The starting design was a 123-residue nanobody (VHH) modelled against immunity protein 35 of a polymorphic toxin system from Streptosporangiales.

Target sequence, possibly a single domain of the protein: MRTSQSVKEQQRAYAQRLLTALREELALRDVPAVLVVAEDGRPALDVTDSRCRMRRVFVQLPFCWFYWGDQSDERVSFLKMPIAVDRIEQAAREGWHEGEQGELSIDLDKIVDAYRG

Starting nanobody: AVQLQASGGGFVQPGGSLRLSCAASGFTSSIRTWGWFRQAPGKEREFVSAILWEIGSTYYADSVKGRFTISRDNSKNTVYLQMNSLRAEDTATYYCAAIVESPDPNRPGVWYWGQGTQVTVSS

Backbone model:
């Protein structure tokens, strides 16, 4: 039987593997990205946009997202890595949204809407 | 496509237990996250629990941690939600849901929803 600490370690290790793969792909496209661990222990990837501004990319495992803010255009599914890499590269080249990075909360209406369409 | 069939709901007194089941059919090898949501009358649907298919680890909403346990049986393509120490506020329709990897490169994953099963906790 796994403990709650063992479950958190497995989740963080899986998120770390996903972010490592993302970093490697972004490096091939000359998008600066640095693996970090946030103060709360979450693995993350600090990605620099075309204006030398940074966003911290996290993983939301239950919904299979990379995310770097709270808006719907600040997340992408990690289930197809090439698509996720293209989207993040595009966002970085266009420049991150102005202001501070928003905190993601789970939006149940958005989840339901995905199944409607 | 994947079809999800939830069952196991019913009436129970506070402090009681129920086990919900969700069986999957179709292209079940494409399931990546599988779990449960619930919706009480007049309230928005809320996350309850999920299991991450690749690594088998689990997530729980804070309101159910320590009381509910999600598990899976790969041989039956089924997930379970064991609900212990039930409270009146757990009364809801419980929905089984899964994120399924799509072959469409423009829609890499979508949630599929089963029909709900009613859980009523009352004295």
């Amino acid at each position: 039987m796994r403990t709650s600490q063992s479950v958190k370690e497995q989740q963080r290790a899986y998120a770390q593997r996903l972010l490592t793969a993302l970093r490697e792909e972004l490096a091939l496209r000359d998008v600066p990205a640095v693996l970090v661990v946030a103060e709360d222990g979450r693995p993350a990837l600090d990605v620099t946009d075309s204006r030398c501004r940074m966003r911290r990319v996290f993983v939301q495992l239950p919904f299979c997202w990379f995310y770097w803010g709270d808006q719907s255009d600040e997340r992408v599914s990690f289930l197809k890595m090439p698509i996720a890499v293209d989207r993040i590269e595009q966002a970085a080249r266009e420049g991150w949204h102005e202001g501070e990075q928003g905190e993601l909360s789970i939006d149940l209406d958005k989840i339901v809407d995905a199944y409607r369409g | 496509a994947v079809q999800l069939q939830a069952s196991g709901g019913g009436f129970v007194q506070p402090g009681g237990s129920l086990r919900l089941s969700c069986a999957a059919s179709g292209f079940t090898s494409s399931i990546r996250t599988w779990g449960w949501f619930r919706q009480a009358p007049g309230k928005e649907r809320e996350f309850v629990s999920a299991i991450l298919w690749e690594i088998g680890s689990t997530y729980y909403a804070d309101s159910v941690k320590g009381r509910f346990t999600i598990s899976r049986d790969n041989s039956k393509n089924t997930v379970y939600l064991q609900m212990n120490s039930l409270r009146a506020e757990d009364t809801a329709t419980y929905y089984c849901a899964a994120i399924v990897e799509s072959p469409d490169p423009n829609r890499p994953g979508v949630w599929y929803w089963g029909q709900g099963t009613q859980v009523t906790v009352s004295s």

Residues are numbered sequentially along each chain, not by an antibody scheme. In CDR1, Arg32 lay against target Leu79, and Thr33 hydrogen-bonded to the backbone of target Pro62. CDR2 covered target Gln11, Tyr14, Leu61 and Pro62 through Leu52, Glu54, Ile55 and Tyr59. CDR3 spanned target Phe63, Cys64, Ser77, Lys80 and Tyr115, with its Glu101 forming a salt bridge to the lysine. From the framework, Phe37 met target Phe63 and Ile111, and Trp113 met target Tyr115.

All structures and binding changes came from a model's predictions, not from measurement.

## Ala98Val

Ala98Val, at the base of CDR3, was predicted to be neutral, and the starting design remained the running best. Neither side chain held a consistent contact with the target. Elsewhere, binder Ser57 gained a contact with target Gln11, while binder Phe37 and Trp113 lost theirs with target Phe63 and Tyr115, respectively.

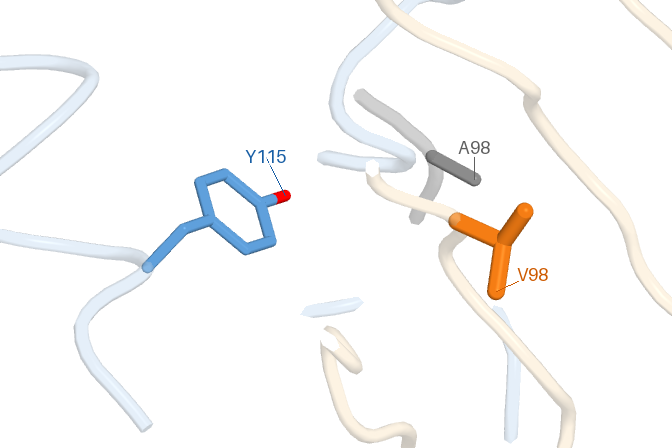
Ala98Val is shown with target Tyr115, with the old side chain in gray, the new one in orange and the target in blue. These views use one predicted model apiece and draw its polar contacts as dashes; a bond that most other predictions lack is treated as absent in the text.

## Pro105Arg + Asn106Arg

The CDR3 pair Pro105Arg + Asn106Arg was predicted to destabilize the complex. Both original residues only grazed target Ile83, and the variant could not be placed reliably. Added positive charge near target Lys80, or loss of the proline's rigidity, may have been responsible.

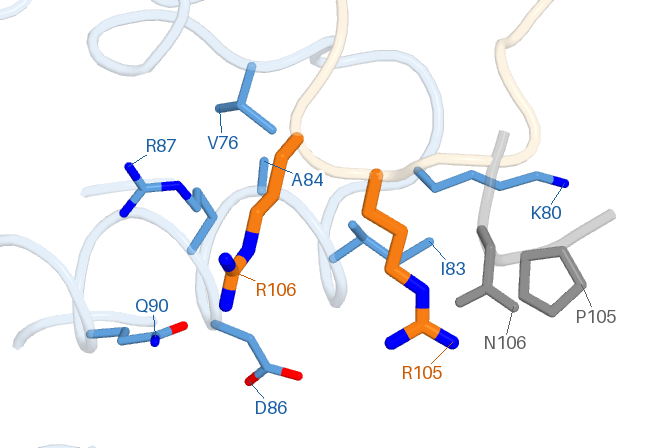
Pro105Arg + Asn106Arg is overlaid on the earlier pose, with target Lys80, Ile83, Asp86 and Arg87.

## Thr33Tyr + Glu54Phe

Combining CDR1 and CDR2 substitutions in Thr33Tyr + Glu54Phe was predicted to be strongly deleterious. Thr33 had hydrogen-bonded to the target Pro62 backbone, and Glu54 to target Tyr14. No dependable pose emerged, but phenylalanine cannot keep the glutamate's bond, and tyrosine may have been too large for the threonine's site.

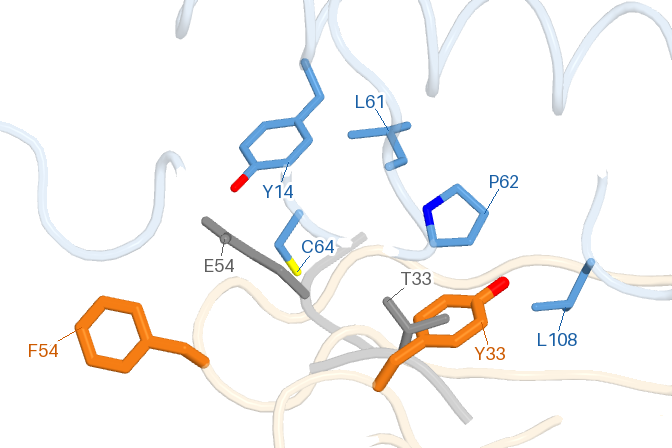
Thr33Tyr + Glu54Phe is shown with target Tyr14, Leu61, Pro62 and Cys64.

## Ser57Arg + Pro105Thr

A large destabilization was predicted for Ser57Arg + Pro105Thr. Ser57 in CDR2 had brushed target Val7 and Gln11, as Pro105 in CDR3 had brushed target Ile83. Such marginal contacts did not explain the size of the loss, and the variant's position on the target was uncertain.

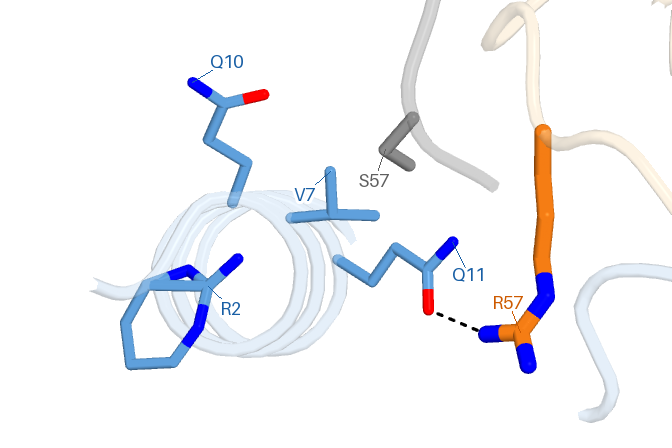
Ser57Arg is shown with target Arg2, Val7, Gln10 and Gln11.

## Thr33Ile + Ile55Val

Thr33Ile + Ile55Val was predicted to destabilize the complex severely, and it gave no reliable pose. The first substitution removed the hydroxyl available to the target Pro62 backbone, while the second shortened a CDR2 side chain that had rested on target Tyr14. Either could have contributed.

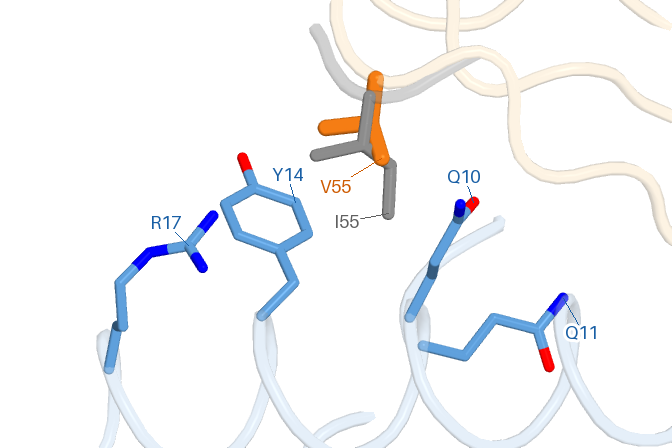
Ile55Val is overlaid on the earlier pose, with target Gln10, Gln11, Tyr14 and Arg17.

## Ile55Leu + Ser57Asn

Within CDR2, Ile55Leu + Ser57Asn was predicted to be deleterious. Leucine changed the branching of the side chain against target Tyr14, and asparagine added bulk near target Val7 and Gln11. The fit along this target helix may have been sensitive to shape, although the new contacts could not be assigned.

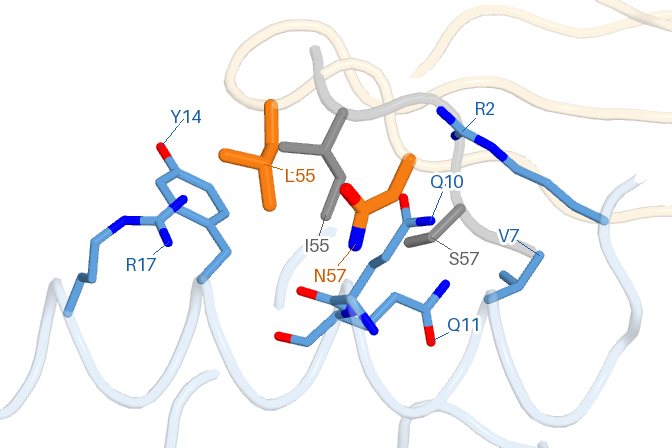
Ile55Leu + Ser57Asn is shown with target Val7, Gln10, Gln11 and Tyr14.

## Glu54Leu + Tyr59Trp

The CDR2 variant Glu54Leu + Tyr59Trp was predicted to destabilize the complex. Leucine could not replace the glutamate's hydrogen bond to target Tyr14, and tryptophan enlarged a ring that had fitted against target Gln11, Leu61 and Pro62. With the pose unresolved, lost polarity and crowding both remained possible causes.

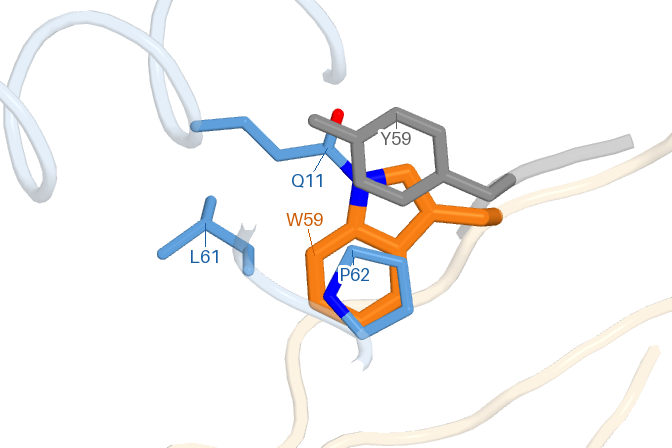
Tyr59Trp is shown with target Gln11, Leu61 and Pro62.

## Leu52Phe

Leu52Phe in CDR2 was predicted to stabilize the complex strongly and became the running best. Leucine had contacted only target Leu61, whereas phenylalanine also reached Tyr14, Cys64 and Phe78. The broader ring probably filled a largely hydrophobic pocket that leucine had left partly empty. Binder Ile55 and Ser57 also settled against target Gln11, although binder Trp113 lost contact with target Tyr115.

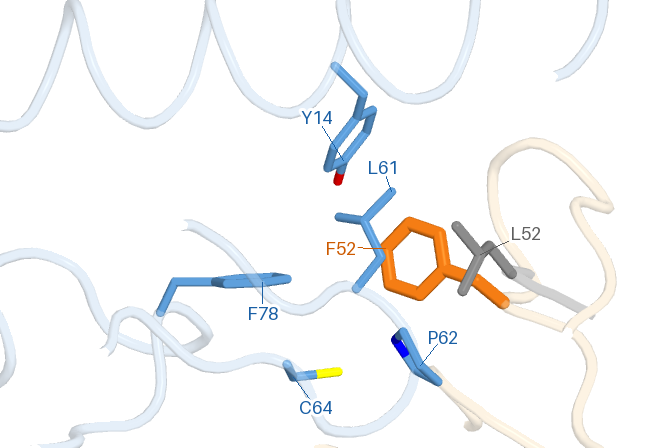
Leu52Phe is shown with target Tyr14, Leu61, Cys64 and Phe78.

## Arg107Glu + Gly109Gln

Added to the Phe52 design, the CDR3 pair Arg107Glu + Gly109Gln was predicted to be beneficial, and both substitutions were carried forward in the new running best. Gly109 had scarcely reached target Leu79 and Tyr115. Glutamine lay against target Ser77 and hydrogen-bonded both to it and to the target Phe63 backbone.

Position 107 kept its backbone hydrogen bond to target Lys80, where a negative charge may have suited the lysine better. Framework Phe37 and Arg45 also gained contacts with target Tyr115, including a backbone hydrogen bond for Arg45. The shares of the two substitutions could not be separated.

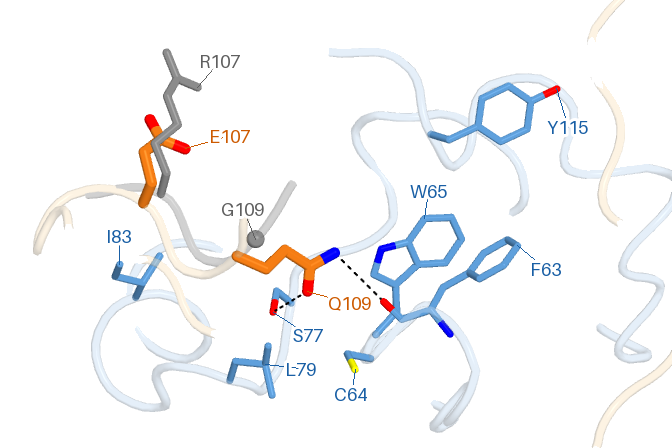
Arg107Glu + Gly109Gln is shown with target Phe63, Ser77, Leu79 and Tyr115.

## Thr33Ile

On its own, Thr33Ile was predicted to be strongly deleterious relative to the running best, and it could not be positioned with confidence. Isoleucine branches like threonine but has an ethyl group in place of the hydroxyl. The loss therefore suggested a need for the hydrogen bond to the target Pro62 backbone, limited room there, or both.

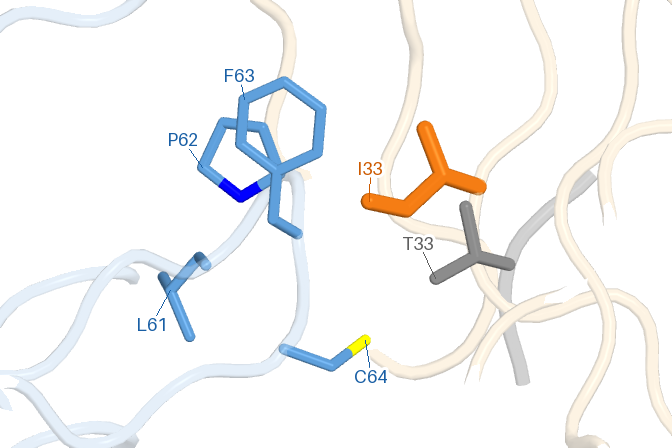
Thr33Ile is shown with target Leu61, Pro62, Phe63 and Cys64.

## Thr33Asn

The polar substitution Thr33Asn was predicted to destabilize the complex. Asparagine retained both the contact with target Pro62 and the hydrogen bond to its backbone, so the contacts did not account for the loss. Threonine's compact shape may have mattered alongside its polarity.

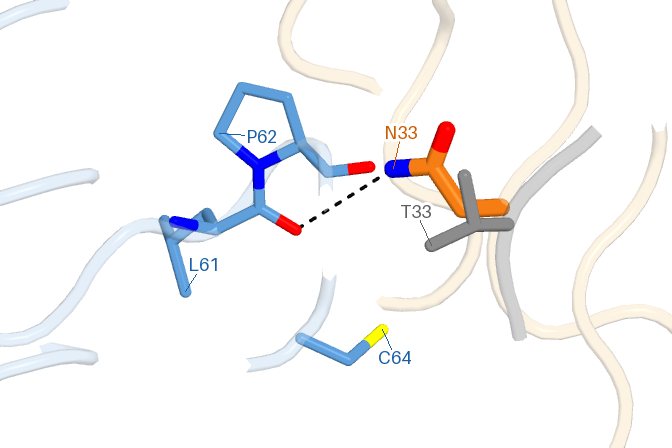
Thr33Asn is shown with target Leu61, Pro62 and Cys64.

## Phe52Trp + Pro108Asp

For Phe52Trp + Pro108Asp, the predicted destabilization was large. Tryptophan reached the same target residues as phenylalanine, while aspartate in CDR3 kept target Ser77 and Ile83 but lost Lys80. Binder Arg45 also parted from target Tyr115, and binder Ile55 from target Tyr14. An oversized ring or a CDR3 loosened by the missing proline could have shifted the interface.

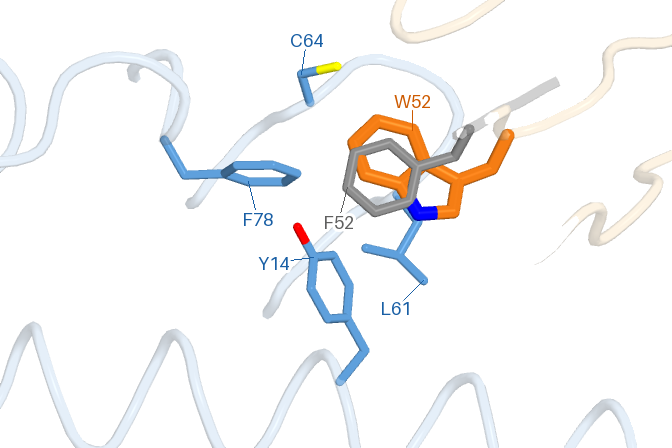
Phe52Trp is shown with target Tyr14, Leu61, Cys64 and Phe78.

## Thr33Leu + Pro105Trp

Thr33Leu + Pro105Trp was predicted to be highly deleterious, leaving no trustworthy pose. Leucine offered no side-chain hydrogen bond to the target Pro62 backbone, consistent with earlier losses at binder position 33. However, the bulky replacement for Pro105, which had only skimmed target Lys80 and Ile83, might also have disturbed CDR3.

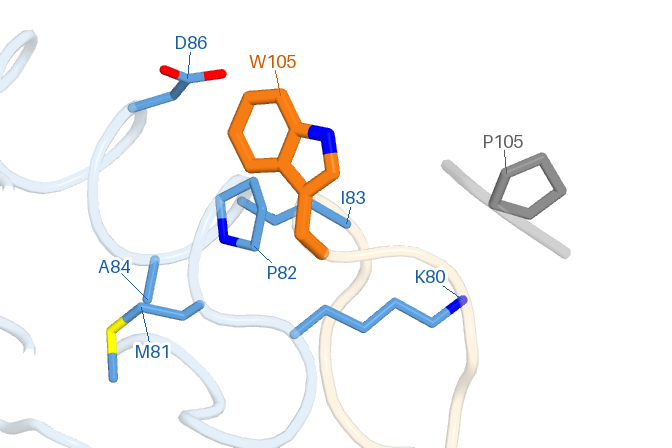
Pro105Trp is overlaid on the earlier pose, with target Lys80, Met81, Pro82 and Ile83.

## Phe52Leu + Tyr59Phe

The prediction for Phe52Leu + Tyr59Phe was deleterious. Leu52 kept target Tyr14 and Leu61 but no longer reached Cys64 or Phe78, probably underfilling the pocket. Phe59 retained target Gln11 and Pro62 and added Leu61. Binder Ser57 and the Thr58 backbone gained hydrogen bonds to target Gln11, but packing against that glutamine was reduced, and binder Arg45 lost its bond to target Tyr115.

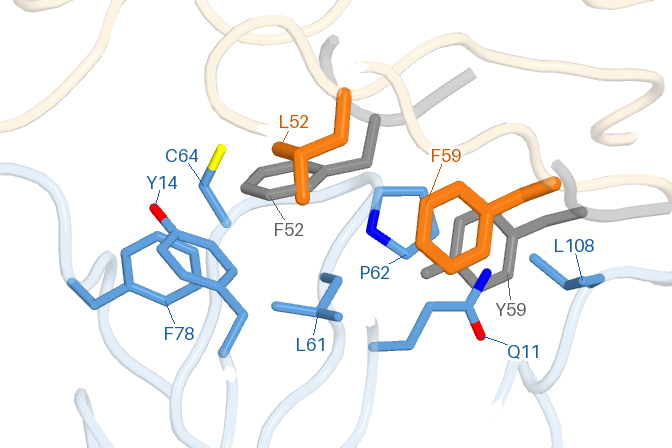
Phe52Leu + Tyr59Phe is shown with target Gln11, Tyr14, Leu61, Pro62, Cys64 and Phe78.

## Phe52Val + Glu101Val

Phe52Val + Glu101Val was predicted to destabilize the complex greatly, and its binding geometry was uncertain. Valine at position 52 was probably too short to span the pocket between target Tyr14 and Phe78. In CDR3, the other valine removed a negative charge that had lain against target Lys80.

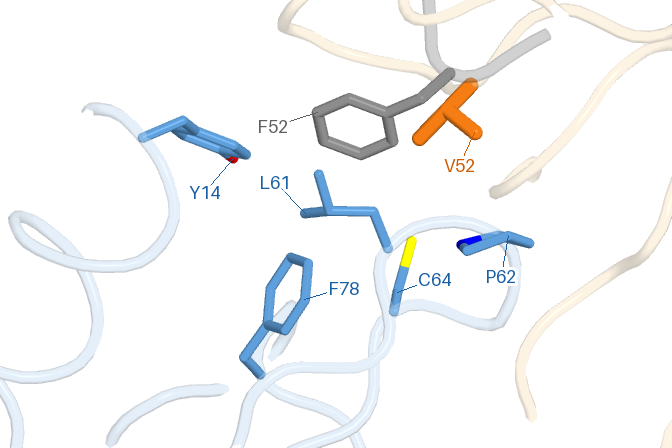
Phe52Val is shown with target Tyr14, Leu61, Cys64 and Phe78.

## Arg32Lys

In CDR1, Arg32Lys was predicted to be neutral and was not carried forward. Lysine rested on target Leu79 as arginine had, suggesting that the aliphatic stem common to both was sufficient. Binder Glu101 lost its contact with target Lys80 without evident cost.

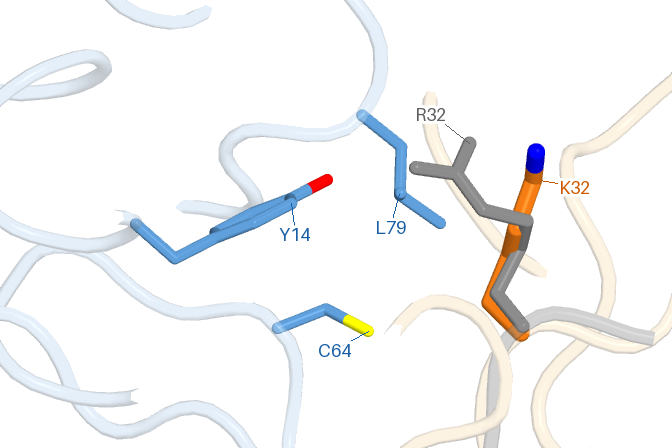
Arg32Lys is shown with target Tyr14, Cys64 and Leu79.

## Tyr59Phe

Tyr59Phe alone left predicted stability essentially unchanged, so the running best kept tyrosine. The ring still met target Gln11 and Pro62 and added Leu61, making the hydroxyl appear dispensable. This pointed to Phe52Leu as the likely source of the loss in Phe52Leu + Tyr59Phe.

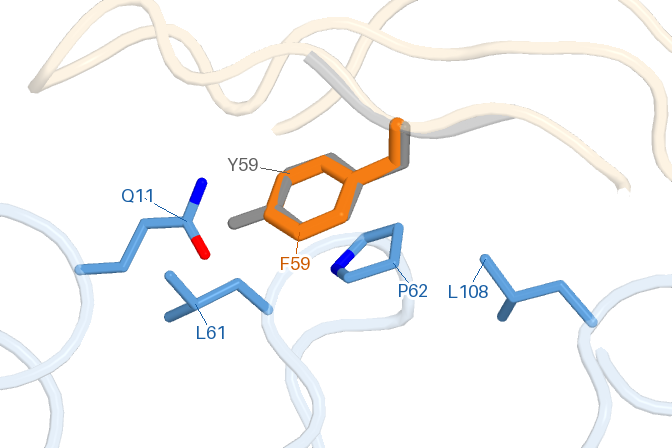
Tyr59Phe is shown with target Gln11, Leu61, Pro62 and Leu108.

## Gln109Pro

A deleterious effect was predicted for Gln109Pro in CDR3. Proline touched target Ser77 and Leu79 but lacked the glutamine's hydrogen bonds to Ser77 and the Phe63 backbone. Neighboring binder Pro108 lost target Ser77 and Ile83, and binder Arg45 lost its bond to target Tyr115. Both the missing amide and a more constrained backbone may have contributed.

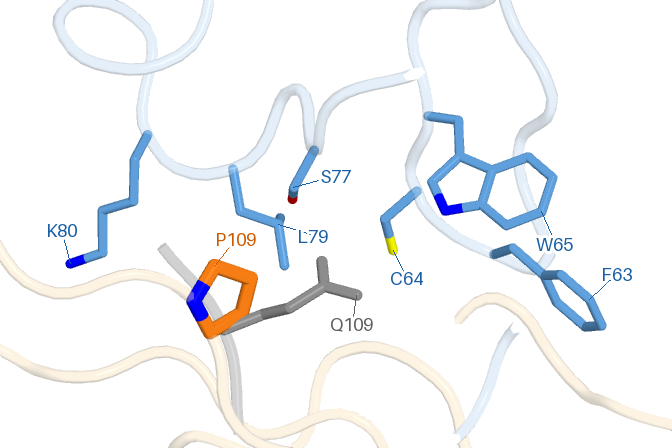
Gln109Pro is shown with target Phe63, Ser77, Leu79 and Lys80.

## Phe52Leu + Gln109Pro

Together, Phe52Leu + Gln109Pro were predicted to be strongly deleterious, and no reliable placement was obtained. The variant lacked both the ring that had reached target Cys64 and Phe78 and the amide that had bonded to target Phe63 and Ser77. The loss exceeded that of Gln109Pro alone, consistent with the weakening of two anchoring sites.

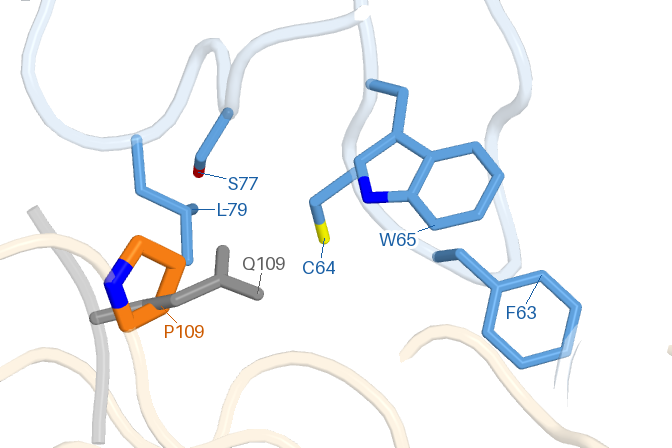
Gln109Pro is shown with target Phe63, Cys64, Trp65, Ser77 and Leu79.

## The best design

The best design overall carried Leu52Phe + Arg107Glu + Gly109Gln. It was predicted to form a far more stable complex than the starting design, with a confidently modelled interface.

Its sequence: AVQLQASGGGFVQPGGSLRLSCAASGFTSSIRTWGWFRQAPGKEREFVSAIFWEIGSTYYADSVKGRFTISRDNSKNTVYLQMNSLRAEDTATYYCAAIVESPDPNEPQVWYWGQGTQVTVSS

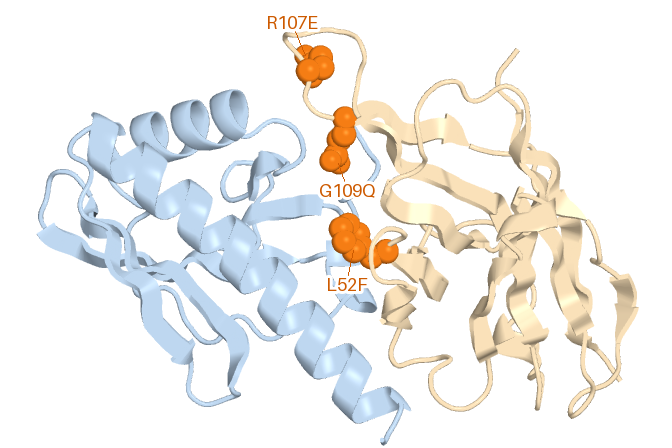
The whole final complex is shown with the target in pale blue, the binder in pale orange and the side chains that differ from the start as orange spheres.

## What the target favored

The predictions favored phenylalanine at binder position 52, in the pocket formed by target Tyr14, Leu61, Cys64 and Phe78. Leucine was less favorable, and valine and tryptophan appeared only in strongly deleterious pairs. At binder position 33 they favored threonine, a small hydrogen-bond donor for the target Pro62 backbone. Asparagine fell short, and every variant with a larger hydrophobic or aromatic residue there fared much worse than the running best.

In CDR3, the preferred combination was Gln109, bonding to target Ser77 and the Phe63 backbone, with Glu107 beside target Lys80. Around these sites, binder Phe37, Ile99 and Trp111 gave target Phe63 hydrophobic cover, although they were never varied. Binder position 32 accepted arginine or lysine, and position 59 tyrosine or phenylalanine.

The predictions argued against proline at position 109. More tentatively, because the evidence came only from paired substitutions, they favored keeping Glu54, Ile55 and Ser57 along the target helix bearing Gln11 and Tyr14, and avoiding the loss of Glu101, Pro105 or Pro108 near target Lys80 and Ile83.